# Interface mutations in a minibinder against a Synechococcales cAMP phosphodiesterase

The target is a cAMP phosphodiesterase from Synechococcales, possibly a single domain of it. Its site is largely helical, with adjoining loops, and mixes hydrophobic, polar and charged side chains. The binder is a three-helix protein of 76 residues.

Target sequence: MTRLSLAWITASTLGATGLLGATALLGSPALAQSAAAAAKPVSIETMNDLALAAAVNVCELAVEQKLPVQNGVISNAKAITYVVSSVHGSEIAGTGKLEASQIVNGTIVQIVGRVKQGCYAKITAADKKFVDEVIAQFTAQANKQQPKK

Starting binder sequence: SLLEELKEAYKEFAASYTPENRKKLKELSEEVMEVYEDFKKNNPDIDPDDDPEMDDMMIQLLDVSFYLFAEKAGQQ

Backbone model:
């Protein structure tokens, strides 16, 4: 008789102790929580990691499940923007504080660029068109900002 | 290569947000963008997306541009 997989059954008992976490939060003064809740800027390295994770997700769903790349890009960009806004005070280190729309648009571009490098050959013609149009739009914007003279 | 220099400057800026690293990244970004635009101008029958180096240049420029030009809040 083969061993029964009892290891995964024991992991489920750890979730029964939720009451202990709630009582710890009541001891904090409101002013101290406000000061401690001052957000730290997100690092560019973390932004790059989040954009890469998003692009891997977009590519997997587009290639394996035919979810449109546009839908995946927008969904992941909103998720990353939520993290930057809610956890990091809408501030990116070395860049500064941004409006949510700037973070969403910048994140869309970062994800799309990584999709282009990761799975472009494997996605549909409609998805390629979306990727190309996003890149073309932001290339025009970048060109206006970088060539100063 | 100029693209490899841009990638190195980006890594340096991401690791240390000094004014020197930012300036180097910005200058290299401008040089790479000029190379890309000159390629498009001189090769109107070639889709830059079909050239692996030009494609890589543009993707790298888009990442860098987000961080360089989104800082408008206090610097004018």
């Amino acid at each position: 008789m083969t061993r029964l997989s009892l290891a995964w059954i024991t992991a489920s008992t750890l979730g029964a102790t939720g009451l202990l976490g709630a009582t710890a939060l009541l001891g904090s003064p409101a002013l101290a929580q406000s000061a401690a809740a001052a957000a730290k800027p997100v690092s560019i390295e973390t932004m790059n990691d989040l954009a890469l994770a998003a692009a891997v997700n977009v590519c997997e769903l587009a290639v394996e499940q035919k979810l449109p790349v546009q839908n995946g890009v927008i969904s992941n960009a909103k998720a990353i923007t939520y993290v930057v806004s809610s956890v990091h005070g809408s501030e990116i280190a070395g860049t500064g504080k941004l409006e949510a729309s700037q973070i969403v648009n910048g994140t869309i571009v970062q994800i799309v660029g990584r999709v282009k490098q990761g799975c472009y050959a494997k996605i549909t013609a409609a998805d390629k068109k979306f990727v190309d149009e996003v890149i073309a739009q932001f290339t025009a914007q970048a060109n206006k900002q970088q060539p100063k003279k | 290569s100029l693209l490899e220099e841009l990638k190195e400057a980006y890594k340096e800026f991401a690791a240390s947000y000094t004014p020197e690293n930012r300036k180097k990244l910005k200058e290299l970004s401008e040089e790479v963008m000029e190379v890309y635009e000159d390629f498009k101008k001189n090769n109107p029958d070639i889709d830059p997306d079909d050239d692996p180096e030009m494609d890589d240049m543009m993707i790298q420029l888009l990442d860098v541009s987000f961080y360089l030009f989104a800082e408008k809040a206090g610097q004018q």

All structures and outcomes described here are computed predictions, and none has been checked by experiment. Each mutant is made from, and compared with, the best design so far, called the template. Mutations always refer to the binder.

## The face of binder helix 3

The double mutant Lys11Glu/Ile59Glu ranks lower than the starting template. Binder Ile59 lies against target Gly113, Lys116 and Gln117, whereas Glu59 forms a salt bridge with target Arg114 in a shifted pose. Position 11 makes no lasting contact in either form. The ion pair may not repay the lost packing, although the two mutations are not separated.

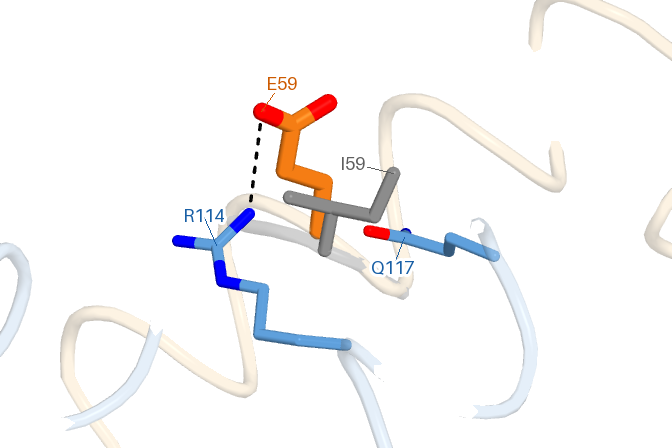
Ile59Glu near target Arg114 and Gln117, with the old binder laid onto the new pose, the old side chain gray, the new one orange and target residues blue. Here and below, any dashes link polar atoms that lie close in one sampled model; the discussion ignores those that don't recur across predictions.

Phe66Pro alone underperforms in silico. The phenyl ring rests on target Ile92, Leu98, Gly106 and Gln110, while proline reaches only Gly106 and Val109. The binder shifts, and its Tyr67 loses contact with target Ile44. Reduced packing is a plausible cost in this template.

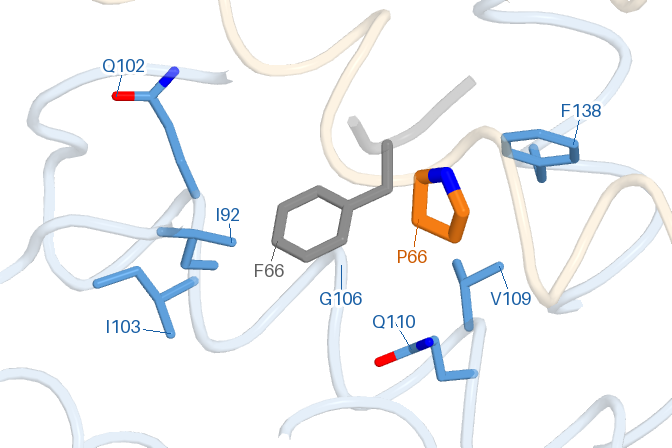
Phe66Pro beside target Ile92, Gly106, Val109 and Gln110.

With Glu37Tyr, Leu61Thr and Tyr67Thr, the modelled interface deteriorates sharply. No reliable pose emerges, so only the old contacts can be read. Binder Glu37 grazes target Asn143 and binder Leu61 has no steady partner, but binder Tyr67 packs against target Ile44, Ile92 and Gln110 and hydrogen-bonds to Gln110. Loss of that ring is the likeliest cause, though it is not isolated.

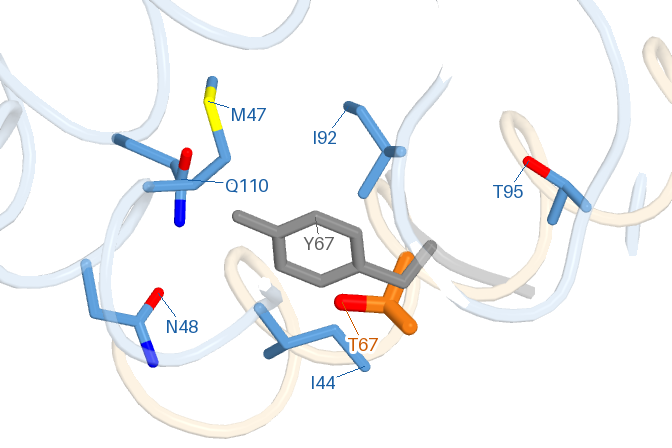
Tyr67Thr among target Ile44, Asn48, Ile92 and Gln110.

The mutant combining Met33Leu, Phe66Pro and Phe69Tyr comes out far ahead in the prediction and becomes the template. Leu33 keeps methionine's contacts with target Ala142 and Asn143, and Pro66 sits on target Gly106 and Gln110. The ring at position 69 moves from target Gln145 and Gln146 to the more hydrophobic Phe138 and Ala142, while binder Met58 moves from target Thr139 to Ile135 and Phe138. Better nonpolar packing along this target helix may explain the gain. Since Phe66Pro alone ranks lower, its companions apparently either offset its cost or change its fit.

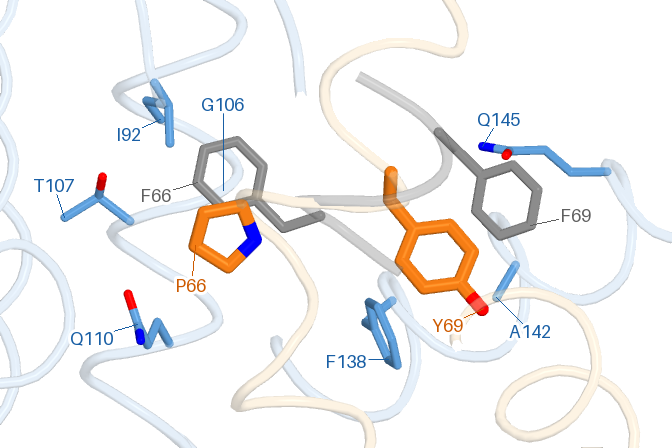
Phe66Pro and Phe69Tyr with target Gly106, Gln110, Phe138 and Ala142.

## The binder's loops, helix 2 and their neighbours

Ala15Lys with Ala73Lys outperforms the template in silico, and both mutations are carried forward. Neither alanine contacts the target steadily, nor does Lys15, and Lys73 only brushes target Glu99 and Gln102. Attraction to Glu99 is conceivable, but the contacts do not really explain the gain.

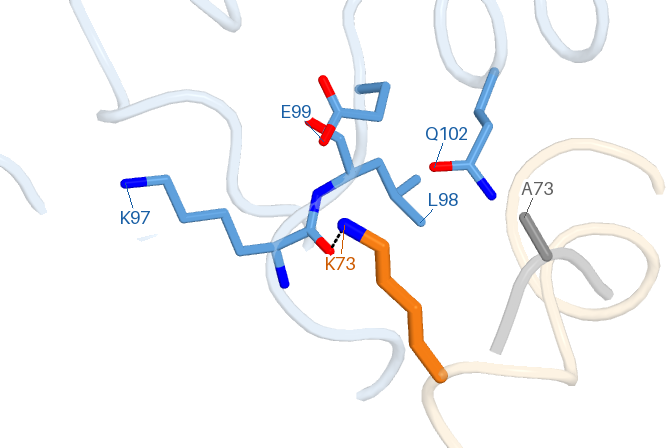
Ala73Lys near target Glu99 and Gln102, with the old binder laid onto the new pose.

Tyr17Pro, Pro66Leu and Tyr67Leu together rank far lower. The binder can no longer be placed with confidence. In the template, binder Tyr17 lies on target Ile44, Ala93 and Gly94, and binder Pro66 on target Gly106 and Gln110. Binder Tyr67 meets target Ile44, Met47 and Ile92 while hydrogen-bonding to Asn48 and Gln110. A leucine side chain cannot make such bonds, which may contribute to the decline.

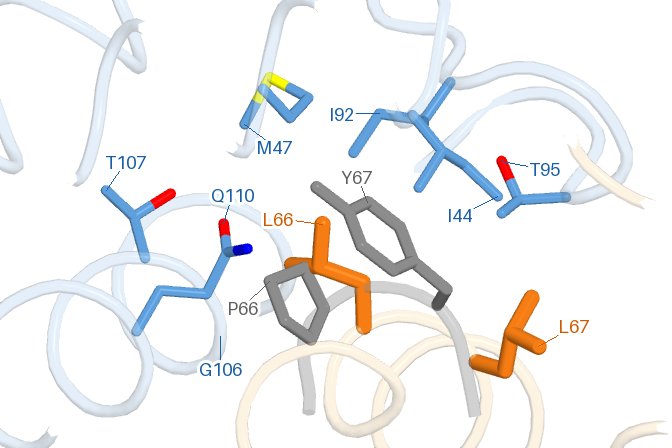
Pro66Leu and Tyr67Leu with target Ile44, Met47, Ile92, Gly106 and Gln110.

Glu34Trp is predicted to destabilize the complex substantially. The glutamate scarcely reaches target Gln146 and Lys149, whereas tryptophan packs against both and hydrogen-bonds to Gln146. Elsewhere, binder Met58 leaves target Phe138 and binder Asp63 loses a hydrogen bond to target Gln110. Added bulk at the rim may therefore come at the expense of more central contacts.

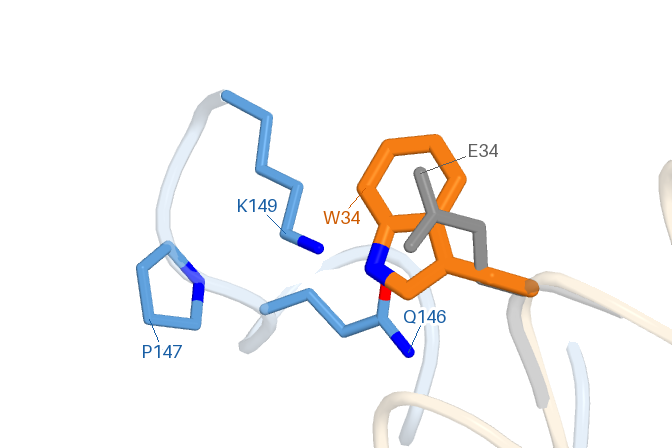
Glu34Trp beside target Gln146, Pro147 and Lys149.

The Arg22Gly/Glu30Gln mutant falls far behind in the prediction. Glycine removes the hydrogen bond from binder Arg22 to the backbone of target Gly94. Binder Glu30 rests on target Gln146 and Pro147, with a backbone hydrogen bond to Gln146, but Gln30 only skims that region. Looser contacts and glycine's low helix propensity could both play a part.

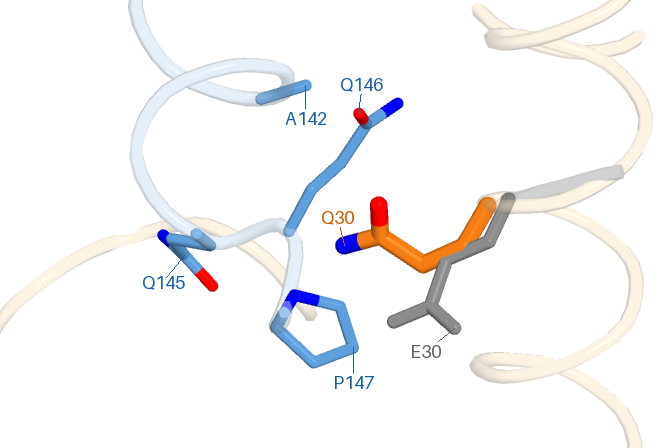
Glu30Gln near target Ala142, Gln145, Gln146 and Pro147.

## Around target Gln110 and Phe138

Pairing Asp63Asn with Tyr67Ile gives a mutant that underperforms severely in silico, with no dependable pose. Binder Asp63 hydrogen-bonds to target Gln110 and forms a salt bridge with Arg114, which neutral asparagine cannot retain. Isoleucine lacks both the ring and the hydroxyl of binder Tyr67. Either loss, or both, could be responsible.

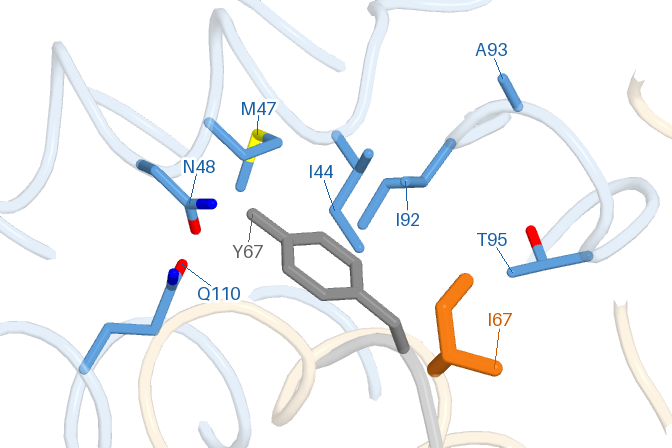
Tyr67Ile among target Ile44, Met47, Asn48, Ile92 and Gln110.

The modelled interface deteriorates with Leu6Phe, Tyr67Pro and Lys73Gly. Pro67 retains target Ile44 but gives up tyrosine's packing against Met47 and Ile92 and its hydrogen bonds to Asn48 and Gln110. Position 6 has no steady contact before or after, and Gly73 keeps only a glancing one with target Gln102. Position 67 thus seems the main suspect.

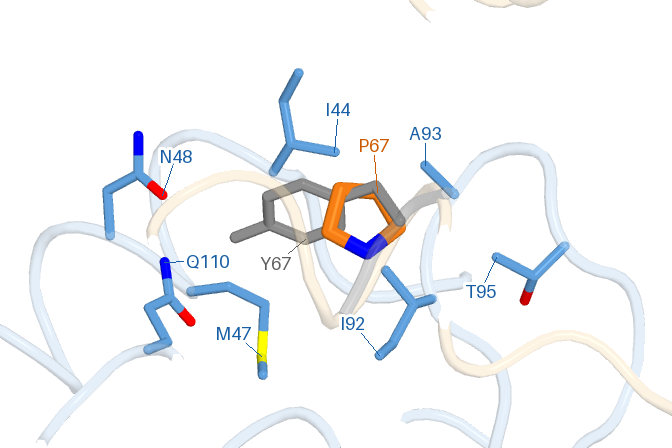
Tyr67Pro with target Ile44, Met47, Asn48, Ile92 and Gln110.

Reverting one residue, Tyr69Phe, ranks lower than the template. Tyrosine covers target Phe138 and Ala142, and phenylalanine only Phe138. Because the hydroxyl is the sole difference, this mutant isolates a preference for tyrosine, perhaps through how the ring is seated.

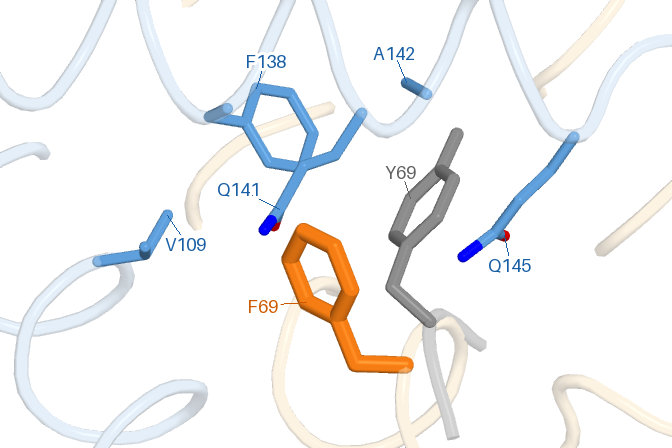
Tyr69Phe beside target Phe138, Gln141 and Ala142.

## The binder loop at target Ala93 and the central helix contacts

The triple mutant Tyr17Phe/Glu30Phe/Leu62Pro is predicted to destabilize the complex greatly, and its pose is uncertain. Binder Leu62 normally nestles among target Val109, Gly113, Ile135 and Phe138, so proline could both reduce this packing and distort helix 3. The other mutations may disturb the hydrogen bond from binder Tyr17 to the backbone of target Ile44 and the contact of binder Glu30 with target Gln146.

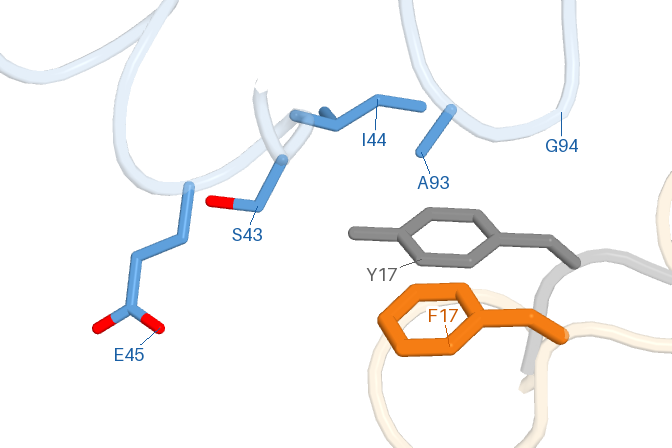
Tyr17Phe near target Ile44, Ala93 and Gly94, with the mutant laid onto the template's pose.

Tyr17Pro on its own ranks higher and becomes the template. Proline touches only target Ala93, giving up the packing against Ile44 and Gly94 and the hydrogen bond to the Ile44 backbone. Hydrogen bonds from binder Arg22 to target Gly94 and from binder Asp63 to target Gln110 also disappear. The contacts do not account for the gain, though proline may favor a suitable loop shape. The earlier decline with Tyr17Pro/Pro66Leu/Tyr67Leu therefore probably involves one or both leucines.

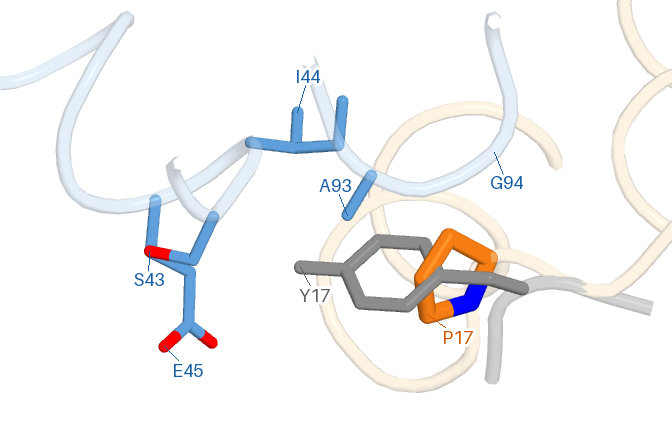
Tyr17Pro beside target Ile44, Ala93 and Gly94.

Leu33Tyr, Pro66Phe and Tyr67Phe jointly come out behind in the prediction. Tyr33 gains a hydrogen bond to target Asn143 but leaves Ala142, and Phe66 contacts the same target residues as proline. Phe67 keeps the hydrophobic packing and makes a backbone hydrogen bond to target Thr95, yet loses the bonds to Asn48 and Gln110. The missing hydroxyl may matter, but the pose also shifts and no single cause can be assigned.

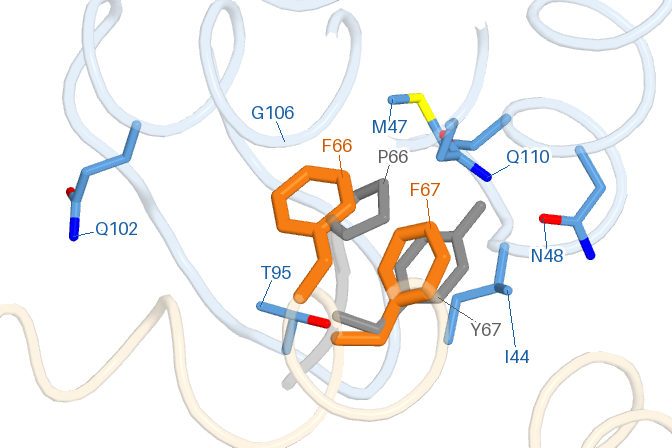
Tyr67Phe and Pro66Phe with target Ile44, Met47, Asn48, Gly106 and Gln110.

The single mutation Ile59His underperforms by a wide margin in silico. Both side chains lie against target Gln117, but the mutant loses the salt bridge from binder Asp55 to target Lys116 and the backbone hydrogen bond between binder Tyr69 and target Gln141. Taken with the mutant containing Ile59Glu, this suggests that an aliphatic side chain suits the position better than a polar one.

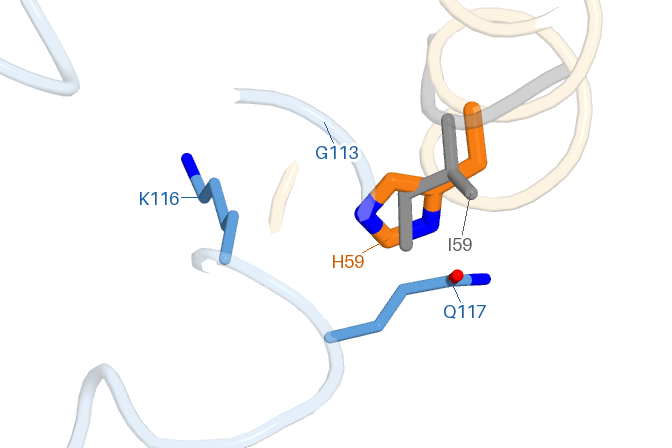
Ile59His beside target Gly113, Lys116 and Gln117.

Tyr10Phe, Pro66Ile and Glu71Gly together rank about level with the template, which is retained. Phe10 loses the hydrogen bond to target Asn48, Ile66 exchanges target Gln110 for Ile92 while keeping Gly106, and Gly71 gives up target Gln141. Binder Asp63 regains a hydrogen bond to target Gln110. These effects may be individually small or may cancel.

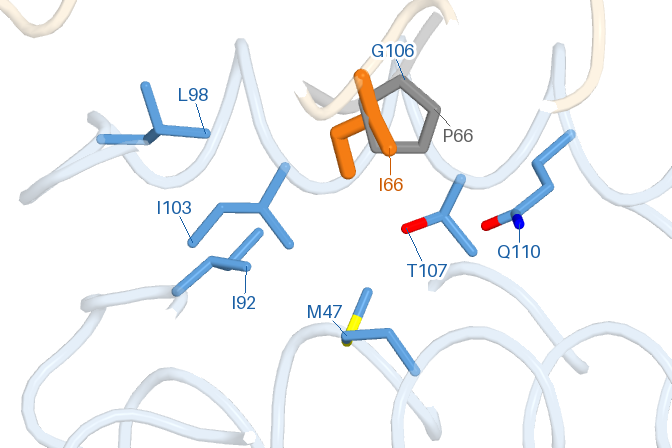
Pro66Ile among target Ile92, Gly106 and Gln110.

## The interface as a whole

The best design carries Ala15Lys, Tyr17Pro, Met33Leu, Phe66Pro, Phe69Tyr and Ala73Lys. It ranks far higher than the starting binder, and its interface is predicted with confidence.

Final binder sequence: SLLEELKEAYKEFAKSPTPENRKKLKELSEEVLEVYEDFKKNNPDIDPDDDPEMDDMMIQLLDVSPYLYAEKKGQQ

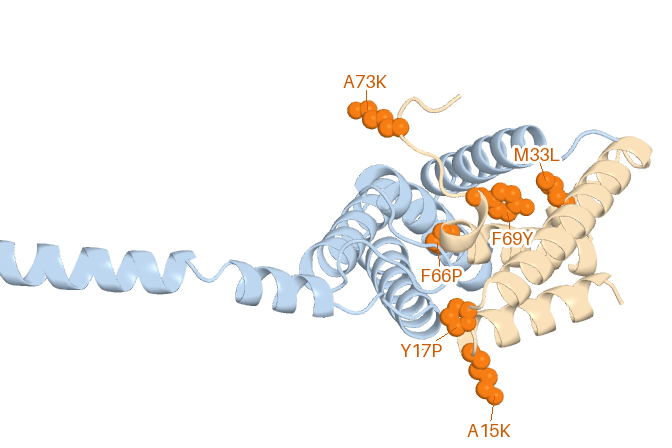
The final complex, with the target pale blue, the binder pale orange and side chains that differ from the start as orange spheres.

The predictions favor an interface carried mainly by binder helix 3. Nonpolar Met58, Leu61 and Leu62 cover the target patch around Ile135 and Phe138, and an aliphatic residue at binder position 59 meets target Gln117. Tyrosine is preferred at position 69, against target Phe138 and Ala142. It also appears preferred at 67, where it combines packing against target Ile44, Met47 and Ile92 with hydrogen bonds to Asn48 and Gln110. Every mutant replacing it ranks lower, although each carries other mutations too.

Around this core, the best model pairs binder Asp49 and Asp55 with target Lys116, and binder Asp63 with target Arg114. Binder Glu30, Leu33 and Glu37 line the target stretch from Ala142 to Pro147. Proline is favored at binder position 17, while the choice at 66 seems to depend on accompanying residues. The predictions argue against histidine at 59 and tryptophan at 34 and, less directly, against glutamate at 59, glycine at 22, proline at 62 and loss of the charge at 63.